A nanobody against a Pseudomonas HIT domain protein

The starting design was a 126-residue nanobody that met its target, a HIT domain-containing protein from Pseudomonas, mainly through CDR2, with lesser contributions from CDR1 and CDR3. The structures and binding effects described here, however plausible, were computed and not measured. Residues are numbered sequentially along each chain, without an antibody numbering scheme.

Target sequence: MFALDSRLQQDTLPVGDFPLCRLVLMNDAQYPWFILVPRRDEISELFQLDTDDQQQLWQETTALAEMLKDTFGADKMNVATLGNMVSQLHMHVIVRRCGFHADSDTHSTHIRTV

Starting nanobody: QVQLQESGGGLVMTGGSLRLSCAVSGRISSRYVIAWFRQAPGKEREFVSGMLLELGLTYSADSVKDRFTISRDKTKNTVYLQMNSLKPEDTAVYYCAAGRSLLALLIPGEKEFDYWGQGTQVTVSS

Structure prediction before any mutation:
């Protein structure tokens, strides 16, 4: 039975389920930080997914990234899988917008509250 | 512009099943969330289940997530709520609603939904 890693469960809010992945949102992040977790047991690496699941993961990741870019008016979407603290395979989809990091003109404190 | 019409409500015994339908007419972006809300007598309207049409992303309230399933028939432009293992506390008027973007699932309040159907009564008898 699929279970979300306890650290991910503690640090995120549930958003919903795609056909393959659970989508969660990081708590208290300074920017919109989404995580996709394929609902498969004992998967820690991309290559452990079979070919169909790898394709499905990518389809869900790229569709989400495009939607988030439009929704949040992002300048850039960062997509990565990193397993430093949590071994369960998860894909980060992170919204970056220059306005959140624009310390050039007026308010550096604006960046910290987003 | 956009019209939502619910159907499929009725009277059912405890433990029974019903399938609600929400027919969507008019132009609606695939970026919309279609959601079901319900309102029991004397209570506030509450979120039940929703689907972001473009991505097929779904979310259901904890009280129903093991019993209710939201789905879509793309060819009929219709969203369904399959309700299984019904309980008397599920008795309510069920509303279909449409709201813009993924954020309607994150903050599933009535204010995030622009269009509403007229509702369909579901009554679960003990």
């Amino acid at each position: 039975m699929f279970a979300l890693d306890s650290r991910l469960q503690q640090d995120t809010l549930p958003v919903g389920d795609f056909p393959l992945c659970r989508l969660v949102l990081m708590n208290d992040a300074q920017y919109p930080w989404f995580i996709l977790v394929p609902r498969r047991d004992e998967i820690s690496e991309l290559f452990q997914l079979d070919t169909d699941d790898q394709q499905q993961l990518w389809q869900e990741t790229t569709a989400l990234a495009e939607m988030l870019k439009d929704t949040f008016g992002a300048d850039k979407m960062n997509v990565a899988t990193l397993g430093n603290m949590v071994s369960q395979l998860h894909m980060h989809v992170i919204v970056r917008r220059c306005g959140f990091h624009a310390d050039s003109d007026t308010h550096s404190t604006h960046i910290r509250t987003v | 512009q956009v019209q939502l019409q619910e159907s499929g409500g009725g009277l059912v015994m405890t433990g029974g099943s019903l399938r609600l339908s929400c027919a969507v007419s008019g132009r609606i972006s695939s970026r919309y969330v279609i959601a079901w809300f319900r309102q029991a007598p004397g209570k506030e309207r509450e979120f039940v289940s929703g689907m972001l049409l473009e991505l097929g992303l779904t979310y259901s309230a904890d009280s129903v997530k093991d019993r209710f399933t939201i789905s879509r028939d793309k060819t009929k432009n219709t969203v369904y709520l399959q309700m299984n293992s019904l309980k008397p506390e599920d008795t309510a008027v069920y509303y279909c609603a449409a709201g813009r973007s993924l954020l309607a699932l994150l903050i599933p309040g009535e204010k995030e939904f622009d269009y509403w159907g007229q509702g369909t009564q579901v009554t679960v008898s003990s």

In CDR2, L52, E54 and L55 gathered around M67 on a target helix, with L55 also reaching F18, A63 and L64. Binder L57 lay against target G16, D17, F18 and L23, while T58 paired its backbone with D17 and Y59 rested on G16. R31 in CDR1 touched target M67 and D70, and L106 in CDR3 touched target V15. Each design was compared with the parent sequence, meaning the best one up to that point.

The first design carried L103R in CDR3, and predicted binding was flat. Neither leucine nor arginine made steady contact with the target, which probably explained the indifference. The parent sequence was retained.

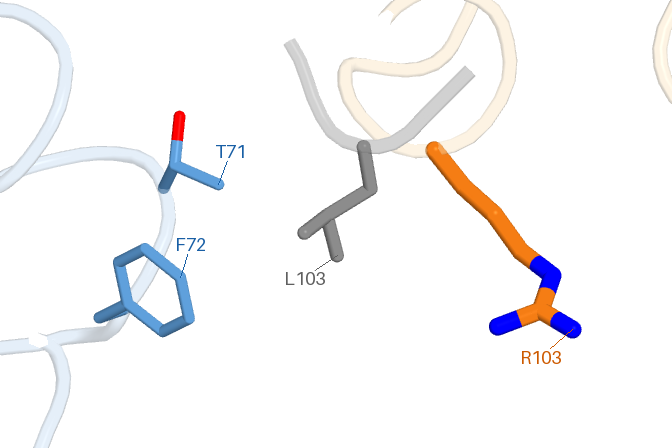
L103R near target T71 and F72, with the old side chain gray, the new one orange and target residues blue. These views use one predicted model apiece and draw its polar contacts as dashes; only those that persist from model to model count as bonds in the text.

Grafting E54L onto the parent sequence improved its predicted grip. The glutamate had touched only target M67, whereas leucine covered both A63 and M67, and binder L55 traded target L64 for E60. A hydrocarbon side chain presumably suited this nonpolar stretch of helix better than a carboxylate, which is costly to strip of water. The swap was carried forward.

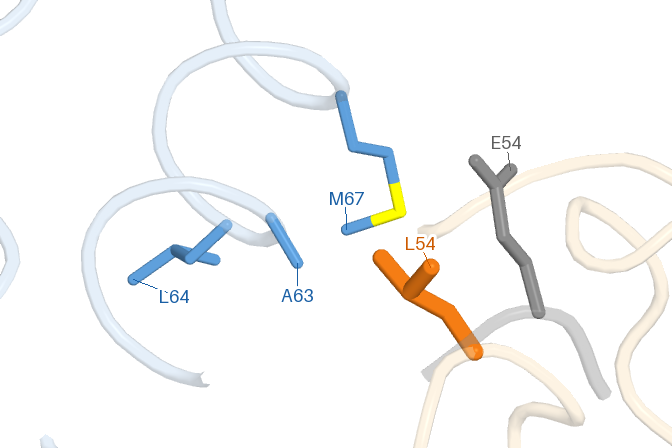
E54L beside target A63, L64 and M67.

With L55F, G56F and L106Y installed, the nanobody was predicted to be a far inferior binder. No reliable pose emerged. Three aromatic rings may have crowded the surfaces around target F18 and V15, but no single swap could be blamed.

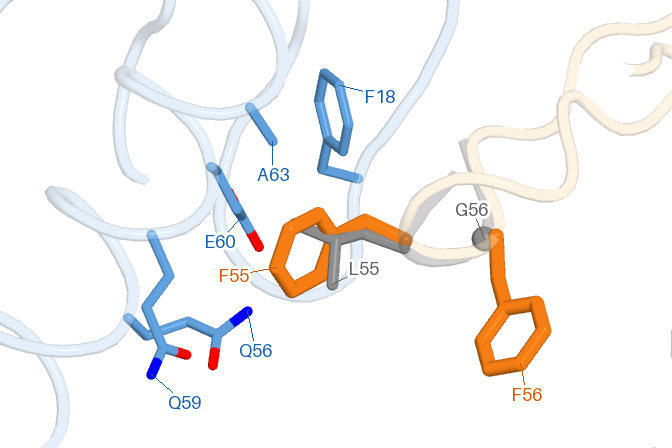
L55F and G56F with target F18, Q59, E60 and A63.

The combination of L52F, L55I and G56N was expected to weaken the complex greatly. The binder again lacked a dependable placement. Its L52 had rested on target M67 and its L55 on F18, E60 and A63, so several neighboring contacts were put at risk together.

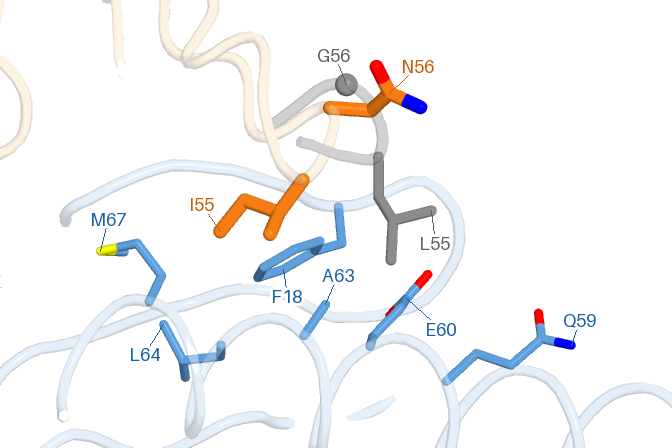
L55I and G56N with target F18, A63, L64 and M67.

With I107R in CDR3, the modelled grip stayed about the same. Neither side chain held a lasting contact, so the new charge apparently had no partner in this setting. The swap was set aside.

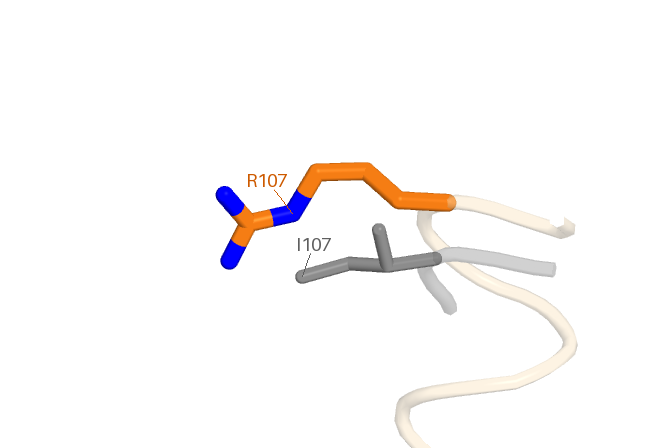
I107R, with no target residue close enough to be drawn.

For L55I with G56S, computed binding fell sharply. The pose became uncertain, leaving no new contacts to inspect. Isoleucine branches closer to the backbone than leucine and may have fitted poorly between target F18 and the helix, although this design could not separate it from the serine.

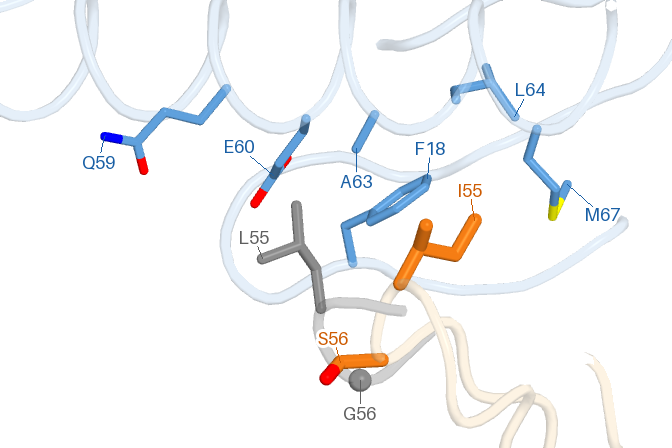
L55I and G56S with target F18, E60, A63 and L64.

Introducing L57I greatly loosened the predicted grip. Leucine had nestled against target G16, D17, F18 and L23, but its isomer gave no trustworthy pose. Since this swap came alone and preserved size and hydrophobicity, the site appeared to read side-chain shape.

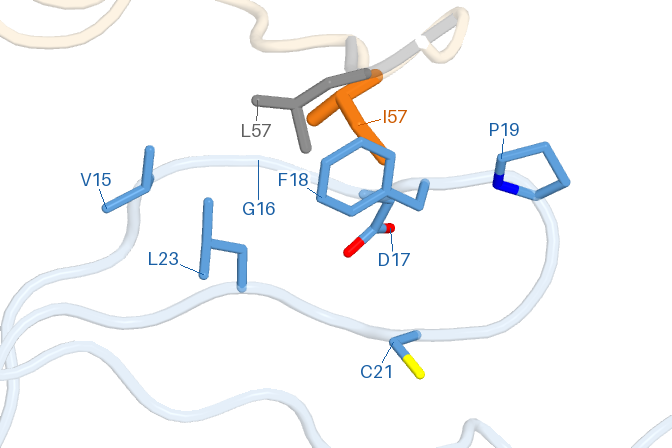
L57I laid onto the earlier pose, with target G16, D17, F18 and L23.

With L105Q in CDR3, the design was predicted to be an inferior binder. Leucine had grazed target V15, and glutamine found no steady partner, although binder L103 now reached target M67 and L68. Even a marginal nonpolar contact may have helped to seat the loop. The parent sequence still carried E54L alone.

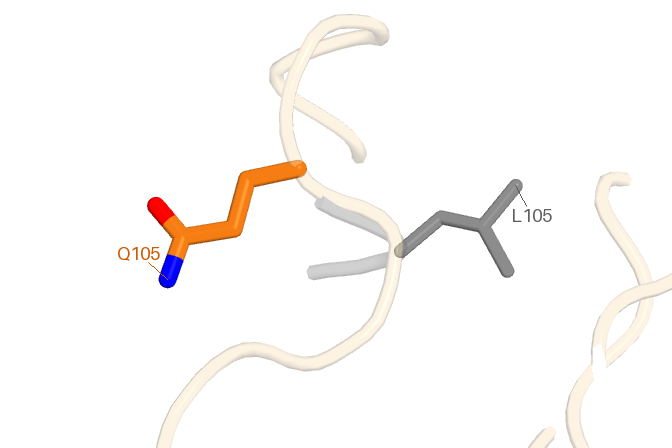
L105Q with the old binder laid onto the new pose and no target residue close enough to be drawn.

Together, G56S and L103R were expected to strengthen the complex. Serine only brushed target D17, F18 and P19, as glycine had, and arginine still lacked a steady contact. The gains lay elsewhere, with binder L102 settling on target T71 and F72 and binder L105 on V15. Because L103R alone had been neutral, the serine or the pairing may have adjusted the loops indirectly. Both swaps entered the parent sequence.

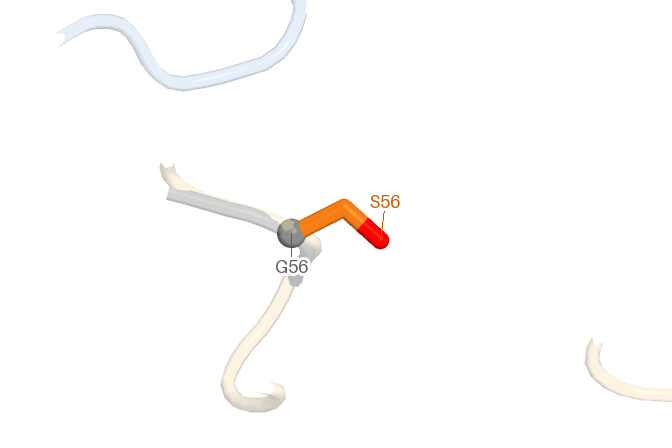
G56S, with no target residue close enough to be drawn.

With L54A and T58H, the nanobody gripped worse in the prediction. Alanine lost target A63 and hardly reached M67. Histidine kept the backbone pairing with target D17 and added a hydrogen bond to that residue's backbone, but binder L102 left target T71 and F72 as other contacts shifted. Lost coverage of the helix was a plausible cause, though the two swaps were not separated.

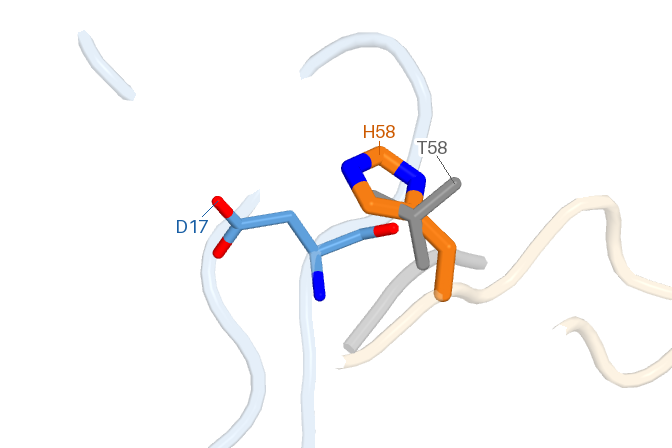
T58H beside target D17.

For L102I, I107R and P108L in CDR3, predicted binding rose. Position 102 moved from target T71 and F72 to M67, R107 formed a salt bridge with target D105, and L108 lay against target R112. Binder Y59 gained target P14 and binder R103 gained F72, while binder L105 gave up V15. Arginine at 107 had done little alone, so the altered loop may have brought it within reach of the aspartate. All three swaps were carried forward, with the credit shared.

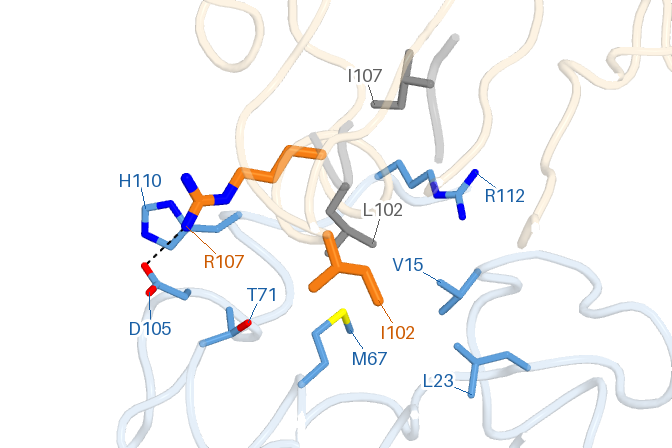
L102I and I107R with target M67, T71, D105 and R112.

Placing L55F on this parent sequence greatly loosened its modelled grip. Leucine had touched target F18 and E60, whereas phenylalanine touched F18, Q59 and A63. The ring found neighbors, but was perhaps too bulky to sit well between the target's loop and helix.

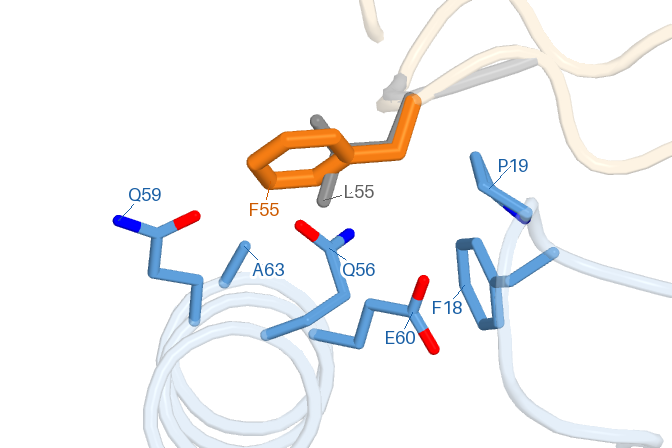
L55F with target F18, Q59, E60 and A63.

With L57F installed, the design was predicted to be a far poorer binder. The ring kept leucine's partners and added target V15. Binder I102 gained target T71, but Y59 lost target P14 and R103 lost F72, suggesting that the extra bulk disturbed the wider fit.

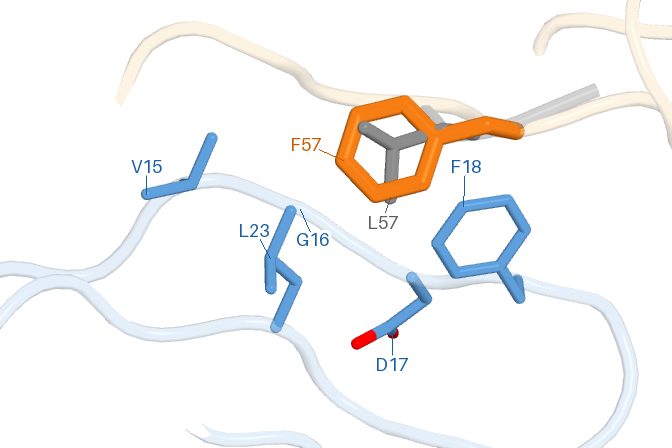
L57F against target V15, G16, D17, F18 and L23.

The pair Y59F and L106N was expected to weaken the complex severely. Tyrosine had covered target P14, V15, G16 and R112 and hydrogen-bonded to R112, while phenylalanine, lacking the hydroxyl, merely skimmed V15 and G16. Binder L106 had sat against target V15, F34 and I111 with a backbone hydrogen bond to R112, but polar asparagine only grazed P14 and V15. Either loss could have been costly.

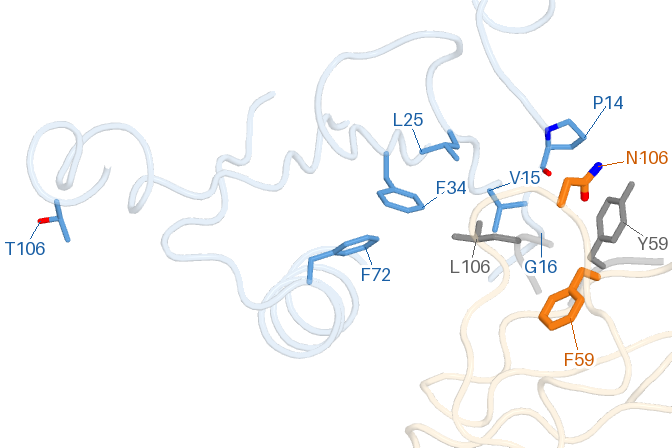
Y59F and L106N with target P14, V15, G16 and F34.

With L54D, L55I and L57Q, the computed grip was far worse. No credible pose remained. Two of these CDR2 leucines had become charged or polar, which probably suited the nonpolar surfaces at target M67, F18 and L23 poorly, and the third had changed shape.

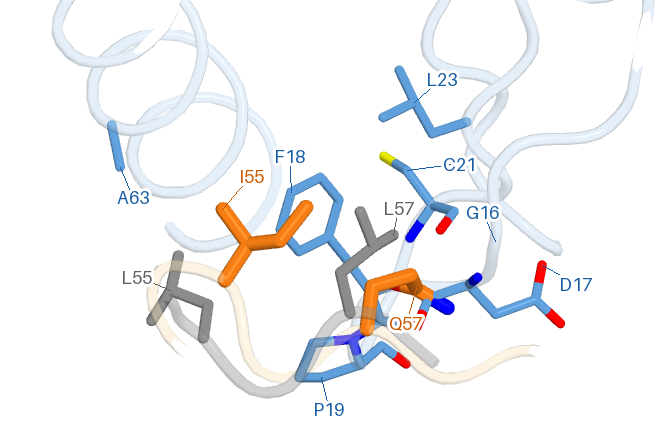
L57Q and L55I laid onto the earlier pose, with target F18, L23 and A63.

For L55I, I102P and L106P, predicted binding dropped steeply. The binder could not be placed with confidence. Prolines restrict a loop and lack the backbone hydrogen that other residues can donate, which may have mattered where binder 106 paired with target R112. The accompanying L55I left the cause open.

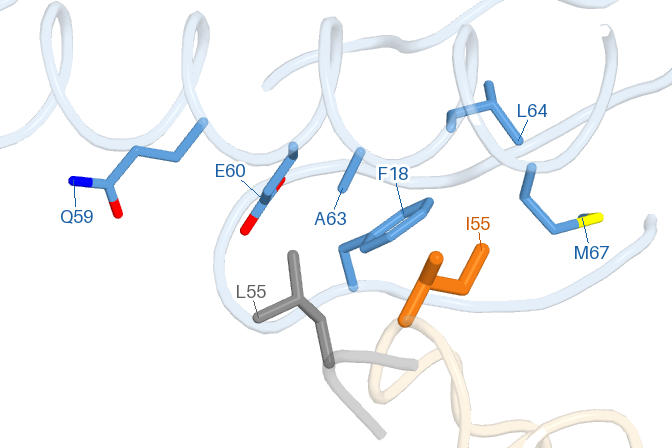
L55I with target F18, E60, A63 and L64.

Making the swap R107K left the predicted grip essentially unchanged. Lysine preserved the salt bridge to target D105, though not arginine's packing against it, so positive charge seemed to matter more than its carrier. The parent sequence kept arginine.

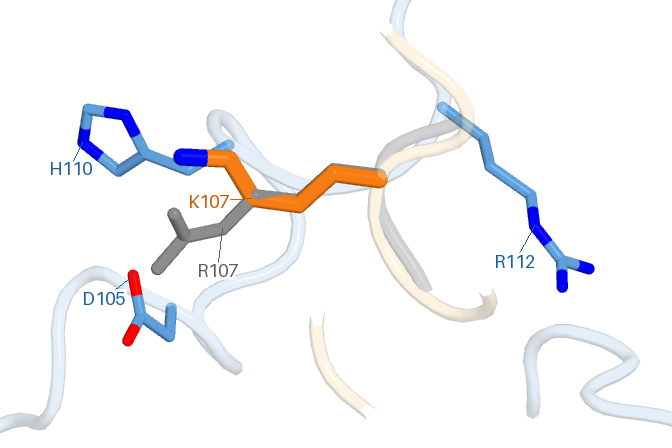
R107K with target D105, H110 and R112.

With L106F installed, the nanobody was predicted to be a much inferior binder. Phenylalanine still touched target V15 and F34, but lost I111 and the backbone bond to R112. Binder Y59 also slipped from target P14 and V15, as though the larger side chain had pushed the surfaces apart.

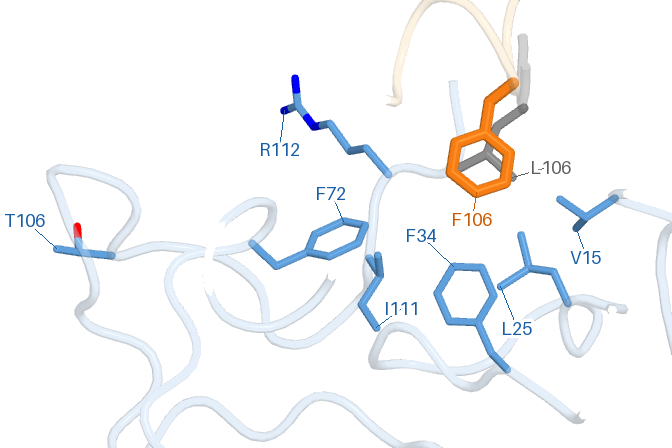
L106F with target V15, F34, I111 and R112.

The best design overall carried E54L, G56S, L102I, L103R, I107R and P108L. It was predicted to bind far better than the start, with a confidently modelled interface.

Final nanobody: QVQLQESGGGLVMTGGSLRLSCAVSGRISSRYVIAWFRQAPGKEREFVSGMLLLLSLTYSADSVKDRFTISRDKTKNTVYLQMNSLKPEDTAVYYCAAGRSIRALLRLGEKEFDYWGQGTQVTVSS

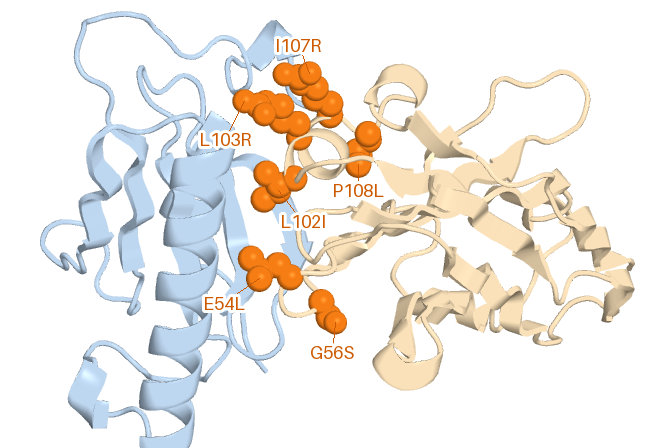
The final complex, with the target pale blue, the binder pale orange and side chains that differ from the start as orange spheres.

Against this target, the predictions favored closely fitted aliphatic side chains: leucine at binder 54 over target A63 and M67, at 55 beside F18, at 57 against G16 to F18 and L23, and at 106 against V15, F34 and I111. Binder L52 and I102 completed the cover of M67, and a small serine was accommodated at 56. The favored polar contacts included backbone pairing from binder 58 to target D17 and from 106 to R112, and a tyrosine at 59 bonded to R112. Positive charges sat at the margins, with binder R31 facing target D70, R103 bonded to the backbone of T71, and arginine or lysine at 107 facing D105. The predictions argued most clearly against phenylalanine at 55, 57 or 106 and isoleucine at 57. They also disfavored glutamine at 105 and, though only in combinations, isoleucine at 55, new polar residues at the central leucine positions, and prolines at 102 and 106.